The starting design was a 125-residue nanobody (VHH) that had no reliably predicted position on its target, a bacterial enzyme of the catechol 2,3-dioxygenase-like lactoylglutathione lyase family. The target sequence shown may represent a single domain of that enzyme. All structures and effects on binding described here came from computational prediction, and none was measured in the laboratory.

Target sequence: MSASSAGLPRGIDHIGMTVPDLEAAARFLTEAFGAVALYDNVTEDDPQQGPDAEETLGLPPGTSVQHMRMMRLGNGPSIELFEMRSPASRQKAAIASDYGLQHFAVYVDDVDAAVARFEAAGGHVLTAPKELLGIEKGAGNAFCYGRTPWGGLVELISWPGEAPWERTAPAPRYRPPPRD

Starting nanobody sequence: EVQLQASGGGFVQPGGSLRLSCAASGYTDGFYFIGWFRQAPGKEREFVSAINIYADDITYYADSVKGRFTISRDNSKNTVYLQMNSLRAEDTATYYCAPLRFSNVVGRSAVADYWGQGTQVTVSS

Predicted structure:
């Protein structure tokens, strides 16, 4: 066994997301994506705050975590929702050109149906679904970007067809297992 | 409790411009948009424009005002603006701003949980 593999991750476990209203965000994820609440941690009765929490979690000074909820999203990584209070908060969504996590994508079998659910739940799609092009082109390969009610950027994607990149890539790309 | 105060109305000739302001104070829990509405004498209140309070580039406009009106927000002042250009006589109305839940904007009539005082816009030669 090579020591070089001992510290390697098995994959993304979850993505953390700060939202202005945790209960509203959780409802959106359930309605748009069928997400399921798994557990709460840190509730408003006992917020996580202070110098030790700031150092441990990388929080700006004076920031408190008011509420956390772990949300299971289908058969992929979970979404960890945070509601925080902070004197440093800009109270604005990041824009696509900000450095950092720019968006997350959810794999769907039917992009048109996913767009309908996303919009009905309160999301704002940027365009009608478009086919993937170039080395991602394939039968049925399509995507659509949208914004959550709090301005987060999300991609709805399906790639059931073989694409040119698969013939030369050094490894397969992860595709979440089908839902039941 | 959210308090919204509309201002900036006035008397203007056709083709002119006005900029309305909506100052917000208080807690905005559950509201994702601030919207502008208007009501002309003898008519029902109608939707004009809305802006997302977390993402300034998510905006909505009634067809009657697209291309002439621009909604914007100044985070540092907690203020929403409605820039009205190429004004027409049919734009004459009392203009109101209100906080909106997302469900109040998409696929629904212009309904808000709370209305502030309006500001009068009169377009006449």
């Amino acid at each position: 066994m090579s020591a070089s593999s001992a510290g390697l991750p098995r994959g993304i476990d979850h993505i953390g997301m700060t939202v202005p209203d945790l209960e509203a965000a959780a409802r959106f994820l359930t309605e748009a994506f069928g997400a399921v609440a798994l557990y709460d941690n840190v509730t408003e009765d006992d917020p996580q705050q202070g110098p030790d929490a700031e150092e441990t979690l990388g929080l700006p000074p004076g920031t408190s975590v008011q509420h956390m909820r772990m949300m299971r999203l289908g058969n992929g990584p979970s979404i960890e929702l945070f509601e925080m209070r902070s004197p440093a908060s800009r109270q604005k969504a990041a824009i696509a050109s900000d450095y950092g996590l720019q968006h997350f994508a959810v794999y769907v079998d039917d992009v048109d149906a996913a767009v309908a659910r996303f919009e009905a739940a309160g999301g704002h799609v940027l365009t009608a679904p478009k086919e993937l092009l170039g080395i991602e082109k394939g039968a049925g390969n399509a995507f659509c970007y949208g914004r959550t009610p709090w301005g987060g950027l999300v991609e709805l994607i399906s790639w059931p067809g073989e694409a040119p990149w698969e013939r030369t890539a050094p490894a397969p790309r992860y595709r979440p297992p089908p839902r039941d | 409790e959210v308090q919204l105060q509309a201002s900036g109305g006035g008397f203007v000739q056709p083709g002119g411009s006005l900029r309305l302001s909506c100052a917000a104070s208080g807690y905005t829990d559950g509201f994702y948009f601030i919207g502008w509405f208007r009501q002309a004498p003898g008519k029902e209140r109608e939707f004009v424009s809305a802006i997302n309070i977390y993402a300034d580039d998510i905006t909505y406009y009634a067809d009657s005002v697209k291309g002439r009106f621009t909604i914007s927000r100044d985070n540092s002042k907690n203020t929403v603006y409605l820039q009205m250009n190429s004004l027409r006589a049919e734009d004459t109305a009392t203009y109101y701003c209100a906080p909106l839940r997302f469900s109040n904007v998409v696929g629904r009539s212009a309904v808000a949980d709370y209305w502030g005082q309006g500001t009068q816009v009169t377009v006449s030669s």

Residues were numbered sequentially along each chain, without an antibody numbering scheme. Each step made one mutation in the incumbent, meaning the best design so far, and was judged against it.

## Step 1: I53H

The mutation I53H, in the nanobody's CDR2, decreased predicted affinity. It exchanged a branched hydrocarbon for a polar imidazole ring, but neither version settled into a dependable orientation on the target, so no contact could account for the decline. The starting design remained the incumbent.

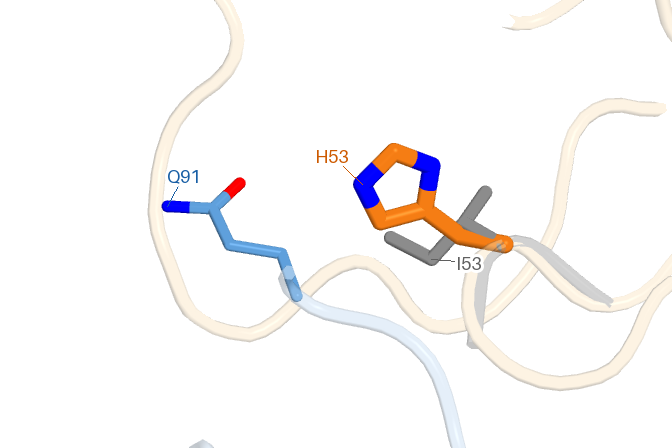
The binder mutation I53H near target Q91, with the old side chain in gray, the new one in orange and the target's residues in blue. In every panel, a dashed line is a polar contact in that particular model; the text follows the consensus of the predictions, so the two can differ.

## Step 2: I58Q

Further along CDR2, I58Q had a negative predicted effect and was discarded. Glutamine offered a flexible, hydrogen-bonding amide in place of a compact nonpolar group. The placement of the nanobody was uncertain both before and after, which left the cause unresolved.

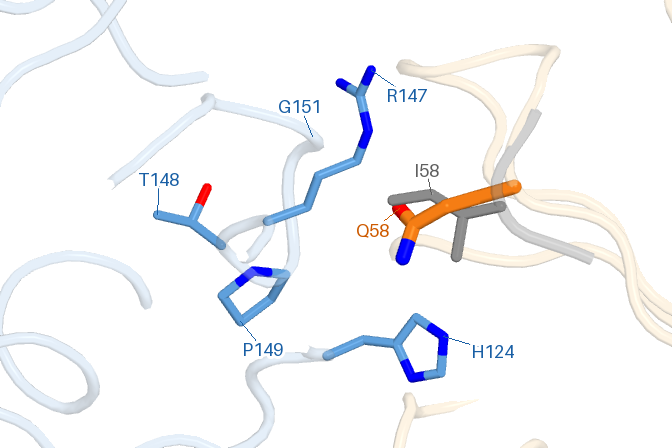
The binder mutation I58Q with target H124, R147, T148, P149 and G151.

## Step 3: I53A

With I53A, predicted affinity decreased, and the starting design was kept. Trimming the side chain to a methyl group produced no well-defined complex. Since both histidine and alanine fared worse, isoleucine may have helped to support the shape of CDR2, although no contacts were available to confirm this.

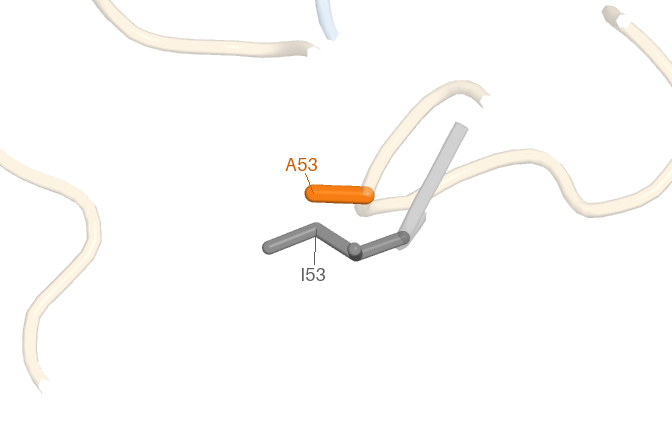
The binder mutation I53A, with no target residue near enough to be drawn.

## Step 4: Y54W

The predicted effect of Y54W, also in CDR2, was negative. Tryptophan kept the position aromatic while enlarging the ring system and removing the hydroxyl. The binding mode stayed undetermined, so the loss could not be traced to an interaction, and tyrosine was retained.

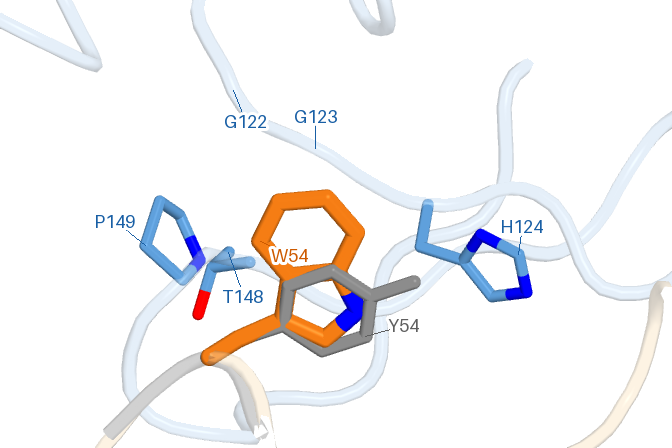
The binder mutation Y54W with target G122, G123, H124, T148 and P149, the old binder being laid onto the new pose.

## Step 5: Y32F

In CDR1, Y32F increased predicted affinity and became the incumbent. Whereas the tyrosine version had lacked a settled position, the nanobody now adopted a defined one, with F32 resting against target A24, P149 and W150.

These residues formed a largely nonpolar patch where a helix lay beside a loop. The two side chains differ only by a hydroxyl, and burying a hydroxyl without a hydrogen-bonding partner is costly. Phenylalanine plausibly supplied the same ring without that penalty.

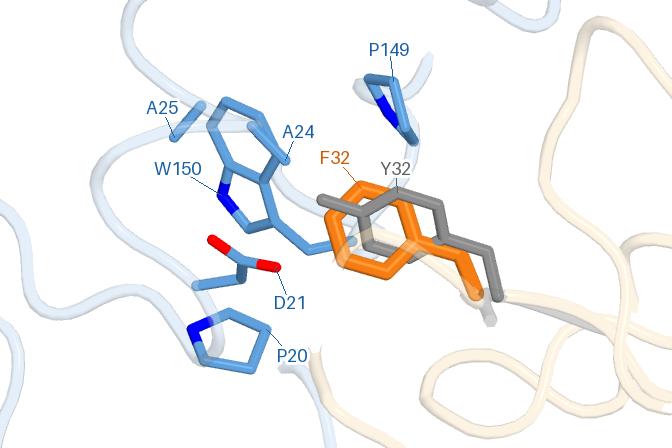
The binder mutation Y32F with target P20, D21, A24, A25, P149 and W150.

## Step 6: N52S

Predicted affinity decreased sharply with N52S in CDR2. In the incumbent, N52 had formed a hydrogen bond to the backbone of target P149, one of the residues under the binder's F32. With serine, the complex could no longer be modelled with any certainty. Serine can also donate a hydrogen bond, but its shorter side chain probably could not reach the same partner. N52 stayed.

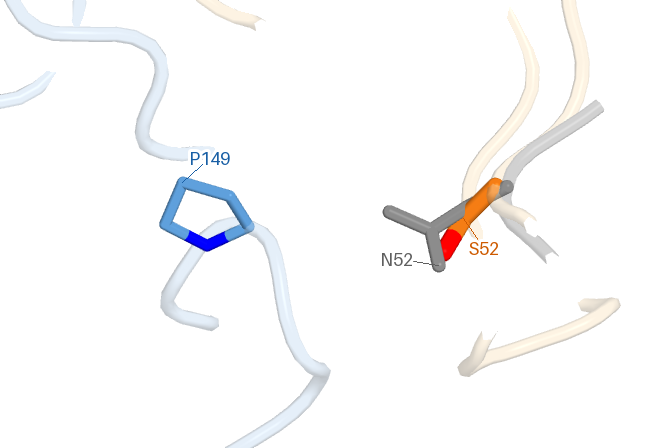
The binder mutation N52S with target P149.

## Step 7: S103A

The CDR3 mutation S103A left predicted affinity essentially unchanged. Neither serine nor alanine made a consistent contact with the target, so in this design the hydroxyl appeared to matter little to the interface. The mutation was not carried forward.

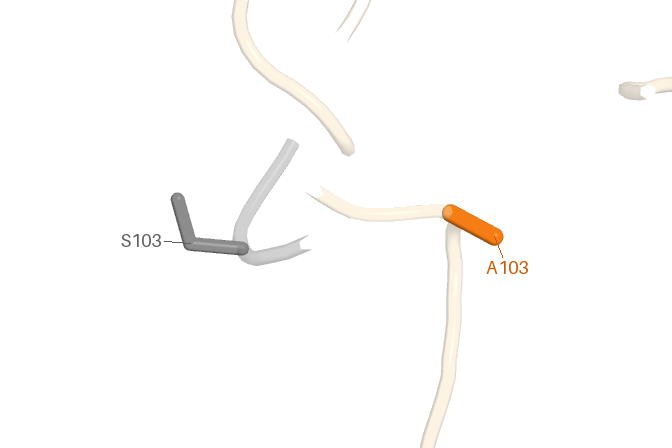
The binder mutation S103A, with the old binder laid onto the new pose and no target residue near enough to be drawn.

## Step 8: D29A

For D29A, in CDR1, the predicted effect was neutral, and the incumbent stood. Both the aspartate and the alanine only grazed target D21. Removing a negative charge near another might have been expected to relieve repulsion, but the contact was perhaps too marginal for this to register.

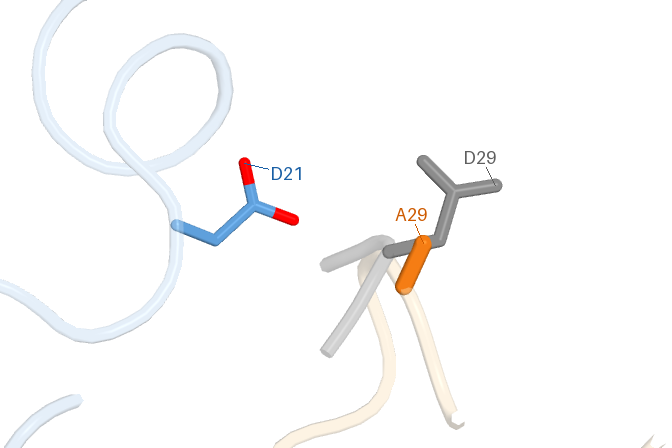
The binder mutation D29A with target D21.

## Step 9: T28R

At the neighbouring CDR1 position, T28R made no appreciable difference to predicted affinity. Threonine had made no lasting contact, while the longer arginine just brushed target D21. Despite their opposite charges, the two did not form a salt bridge, which suggested that being near an acidic residue was not enough. T28 was retained.

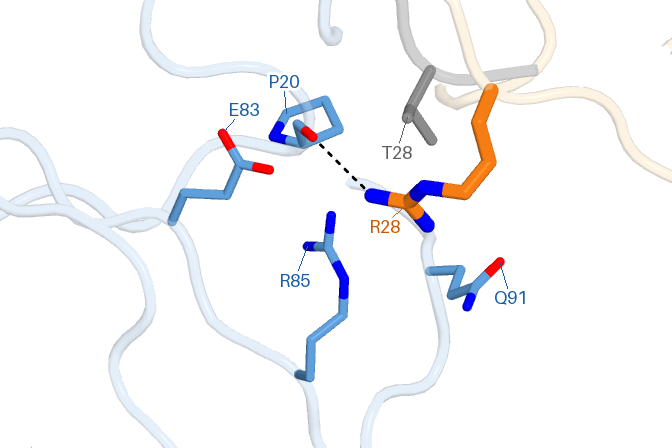
The binder mutation T28R with target P20, E83, R85 and Q91.

## Step 10: F102A

The predicted effect of F102A, in CDR3, was positive, and it joined Y32F in the incumbent. Phenylalanine had lain against target G122, whereas the much smaller alanine met both G122 and P149. Elsewhere in the loop, the binder's V106 gained contact with target E119.

Glycine has no side chain, so a partner can approach its backbone closely, and removing the ring probably let CDR3 settle nearer to this surface. The mutation also brought the binder's R101 close to target R27, a pairing of positive charges that apparently did not outweigh the benefit.

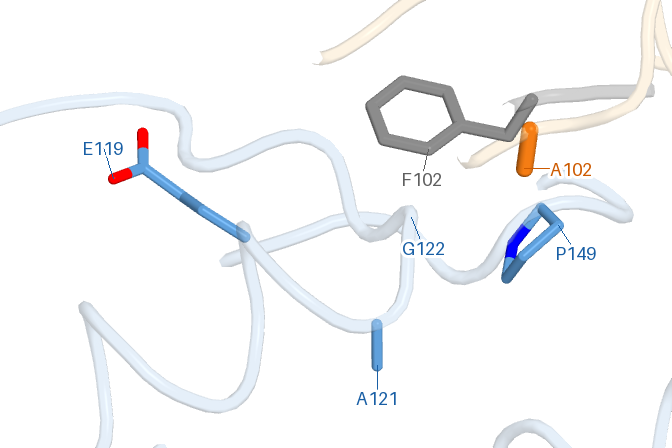
The binder mutation F102A with target E119, A121, G122 and P149.

## Step 11: F32I

Introducing F32I in CDR1 caused a large decrease in predicted affinity and was rejected. The phenyl ring had covered target A24, P149 and W150, and with isoleucine the nanobody lost its defined placement. Hydrophobicity alone was therefore insufficient. A shorter, branched side chain presumably could not reproduce the broad, flat face that phenylalanine presented to the patch.

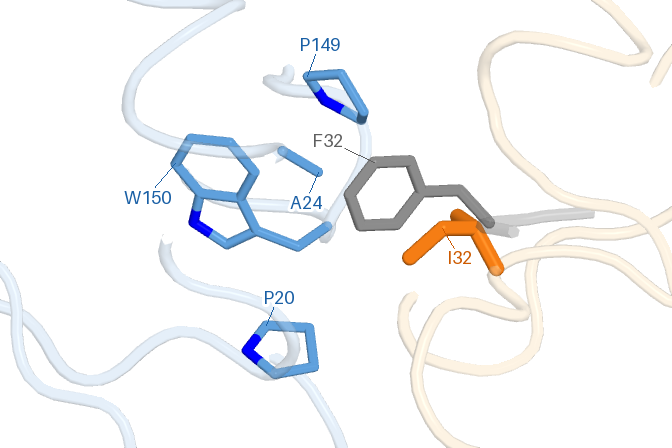
The binder mutation F32I with target P20, A24, P149 and W150.

## Step 12: S103A

When S103A was applied to the incumbent carrying F102A, predicted affinity increased, and the mutation was adopted. Serine had no persistent partner on the target, while alanine lightly touched target A120, A121 and G122 at the end of a helix.

The same mutation had been neutral in step 7, and the two backgrounds differed only at the adjacent position 102. F102A may have brought position 103 within reach of a surface that suited a methyl group, although such faint contacts explained the gain only in part.

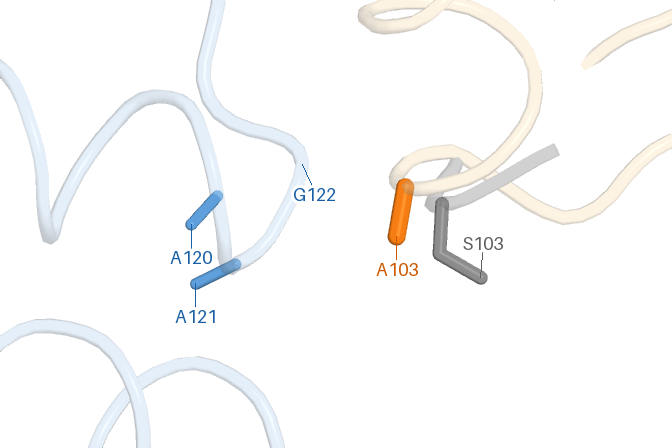
The binder mutation S103A with target A120, A121 and G122.

## Step 13: F32R

The mutation F32R had a strongly negative predicted effect, so phenylalanine remained in CDR1. The packing against target A24, P149 and W150 gave way to a complex with no dependable arrangement. A flexible, charged side chain was probably a poor match for this nonpolar patch. Taken with tyrosine and isoleucine, the result pointed to a preference for an aromatic ring free of polar groups.

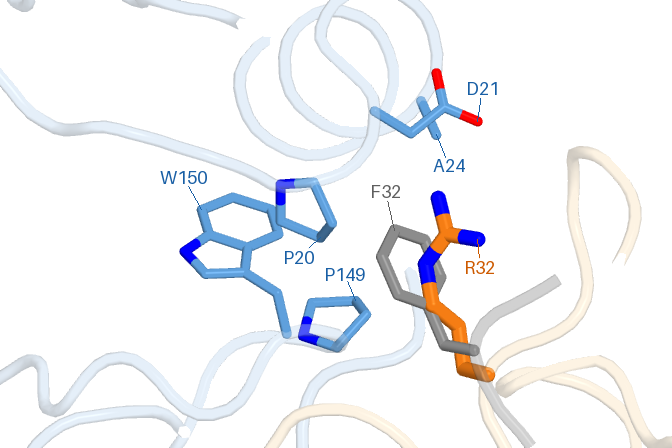
The binder mutation F32R with target P20, D21, A24, P149 and W150.

## Step 14: T59V

Predicted affinity held about level with T59V in CDR2. Threonine had only skimmed target H124, and valine, which has a similar shape but no hydroxyl, made no regular contact. Such a peripheral touch seemed to contribute little, and the incumbent was unchanged.

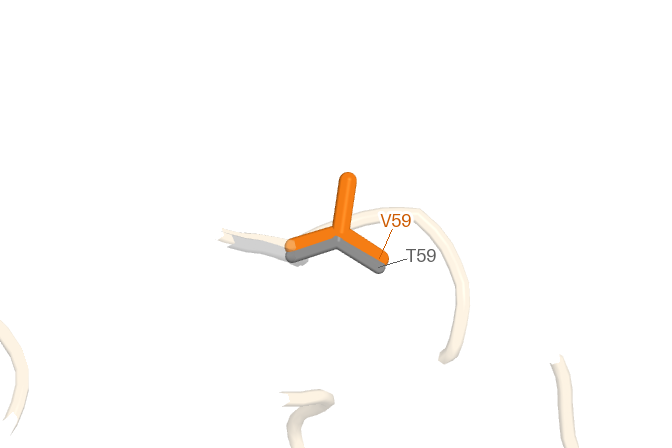
The binder mutation T59V, with no target residue near enough to be drawn.

## Step 15: V106T

In CDR3, V106T increased predicted affinity and was carried forward. Valine had leaned on target E119 and G122. Threonine formed a hydrogen bond to the backbone of E119, kept the contact with G122 and extended it to G123.

Backbone carbonyls near the end of a helix often lack hydrogen-bonding partners within it. Threonine probably took advantage of this, adding a donor while preserving the branched shape of valine.

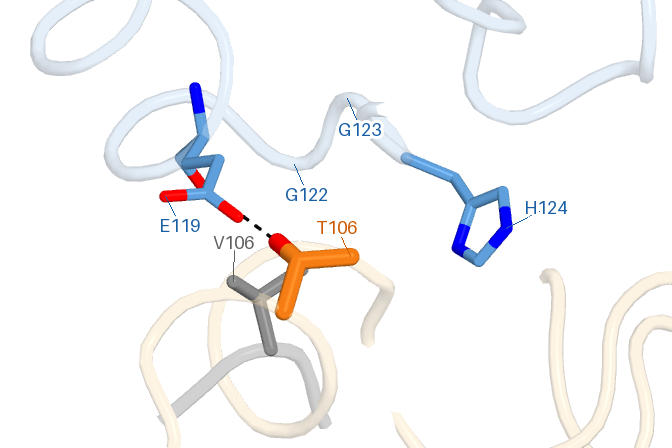
The binder mutation V106T with target E119, G122, G123 and H124.

## Step 16: A102L

With A102L in CDR3, predicted affinity decreased substantially, and alanine was kept. Leucine touched the same target residues, G122 and P149, but contacts were lost elsewhere. The binder's T106 no longer bonded to the backbone of target E119, and its D29 lost contact with target D21, ending both their packing and their like-charge proximity.

The added bulk probably shifted the nanobody on the surface. This agreed with alanine's earlier advantage over phenylalanine, and showed that a mutation could keep its own contacts while disturbing others.

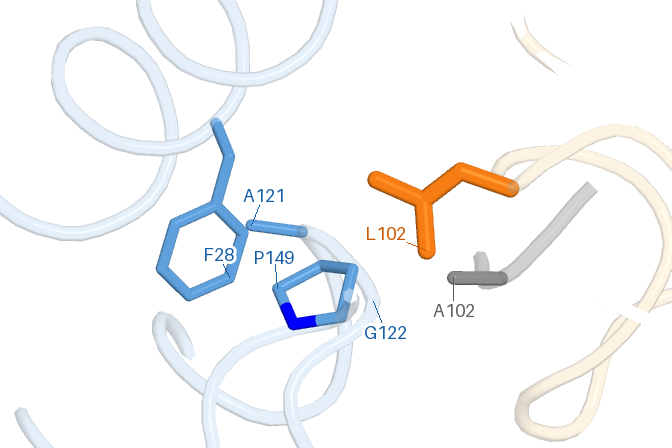
The binder mutation A102L with target F28, A121, G122 and P149.

## The final design

The best design overall was the one reached in step 15, which carried Y32F, F102A, S103A and V106T. Its predicted affinity was far higher than that of the starting design, and its interface was modelled with confidence.

Final nanobody sequence: EVQLQASGGGFVQPGGSLRLSCAASGYTDGFFFIGWFRQAPGKEREFVSAINIYADDITYYADSVKGRFTISRDNSKNTVYLQMNSLRAEDTATYYCAPLRAANVTGRSAVADYWGQGTQVTVSS

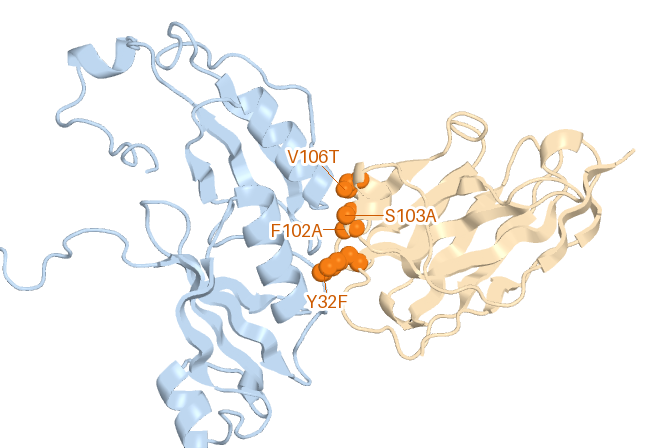
The whole final complex, with the target in pale blue, the binder in pale orange and the side chains that differ from the start as orange spheres.

## What the target wanted from a binder

The predictions centred on target P149 and the surfaces to either side of it. They favored phenylalanine at binder position 32, against target A24, P149 and W150, and asparagine at 52, bonded to the backbone of P149. Along target E119 to G123, they favored a close-fitting CDR3, with alanine at 102, alanine at 103 once 102 was small, and threonine at 106 to bond with the E119 backbone.

Other contacts completed the modelled interface. The binder's Y54 rested on target P20 and W150 and shared a backbone hydrogen bond with target A93, while its I58 lay against target H124 and R147. The predictions favored keeping both, along with I53, though these were tested only before the complex was well defined. Binder D56 and D57 formed salt bridges with target K92 and R147, respectively. Binder Y60 hydrogen-bonded to target H124, the backbone of binder G30 did so to target D21, and binder N75 touched target K92. None of these was mutated, so their individual importance remained unknown. Like charges persisted between binder D29 and target D21, and between binder R73 and target K92.

The mutations tried at binder positions 28, 29 and 59 had little predicted effect. The predictions favored avoiding a hydroxyl, a charge or a branched aliphatic side chain at 32, a shorter side chain at 52, and bulk at 102.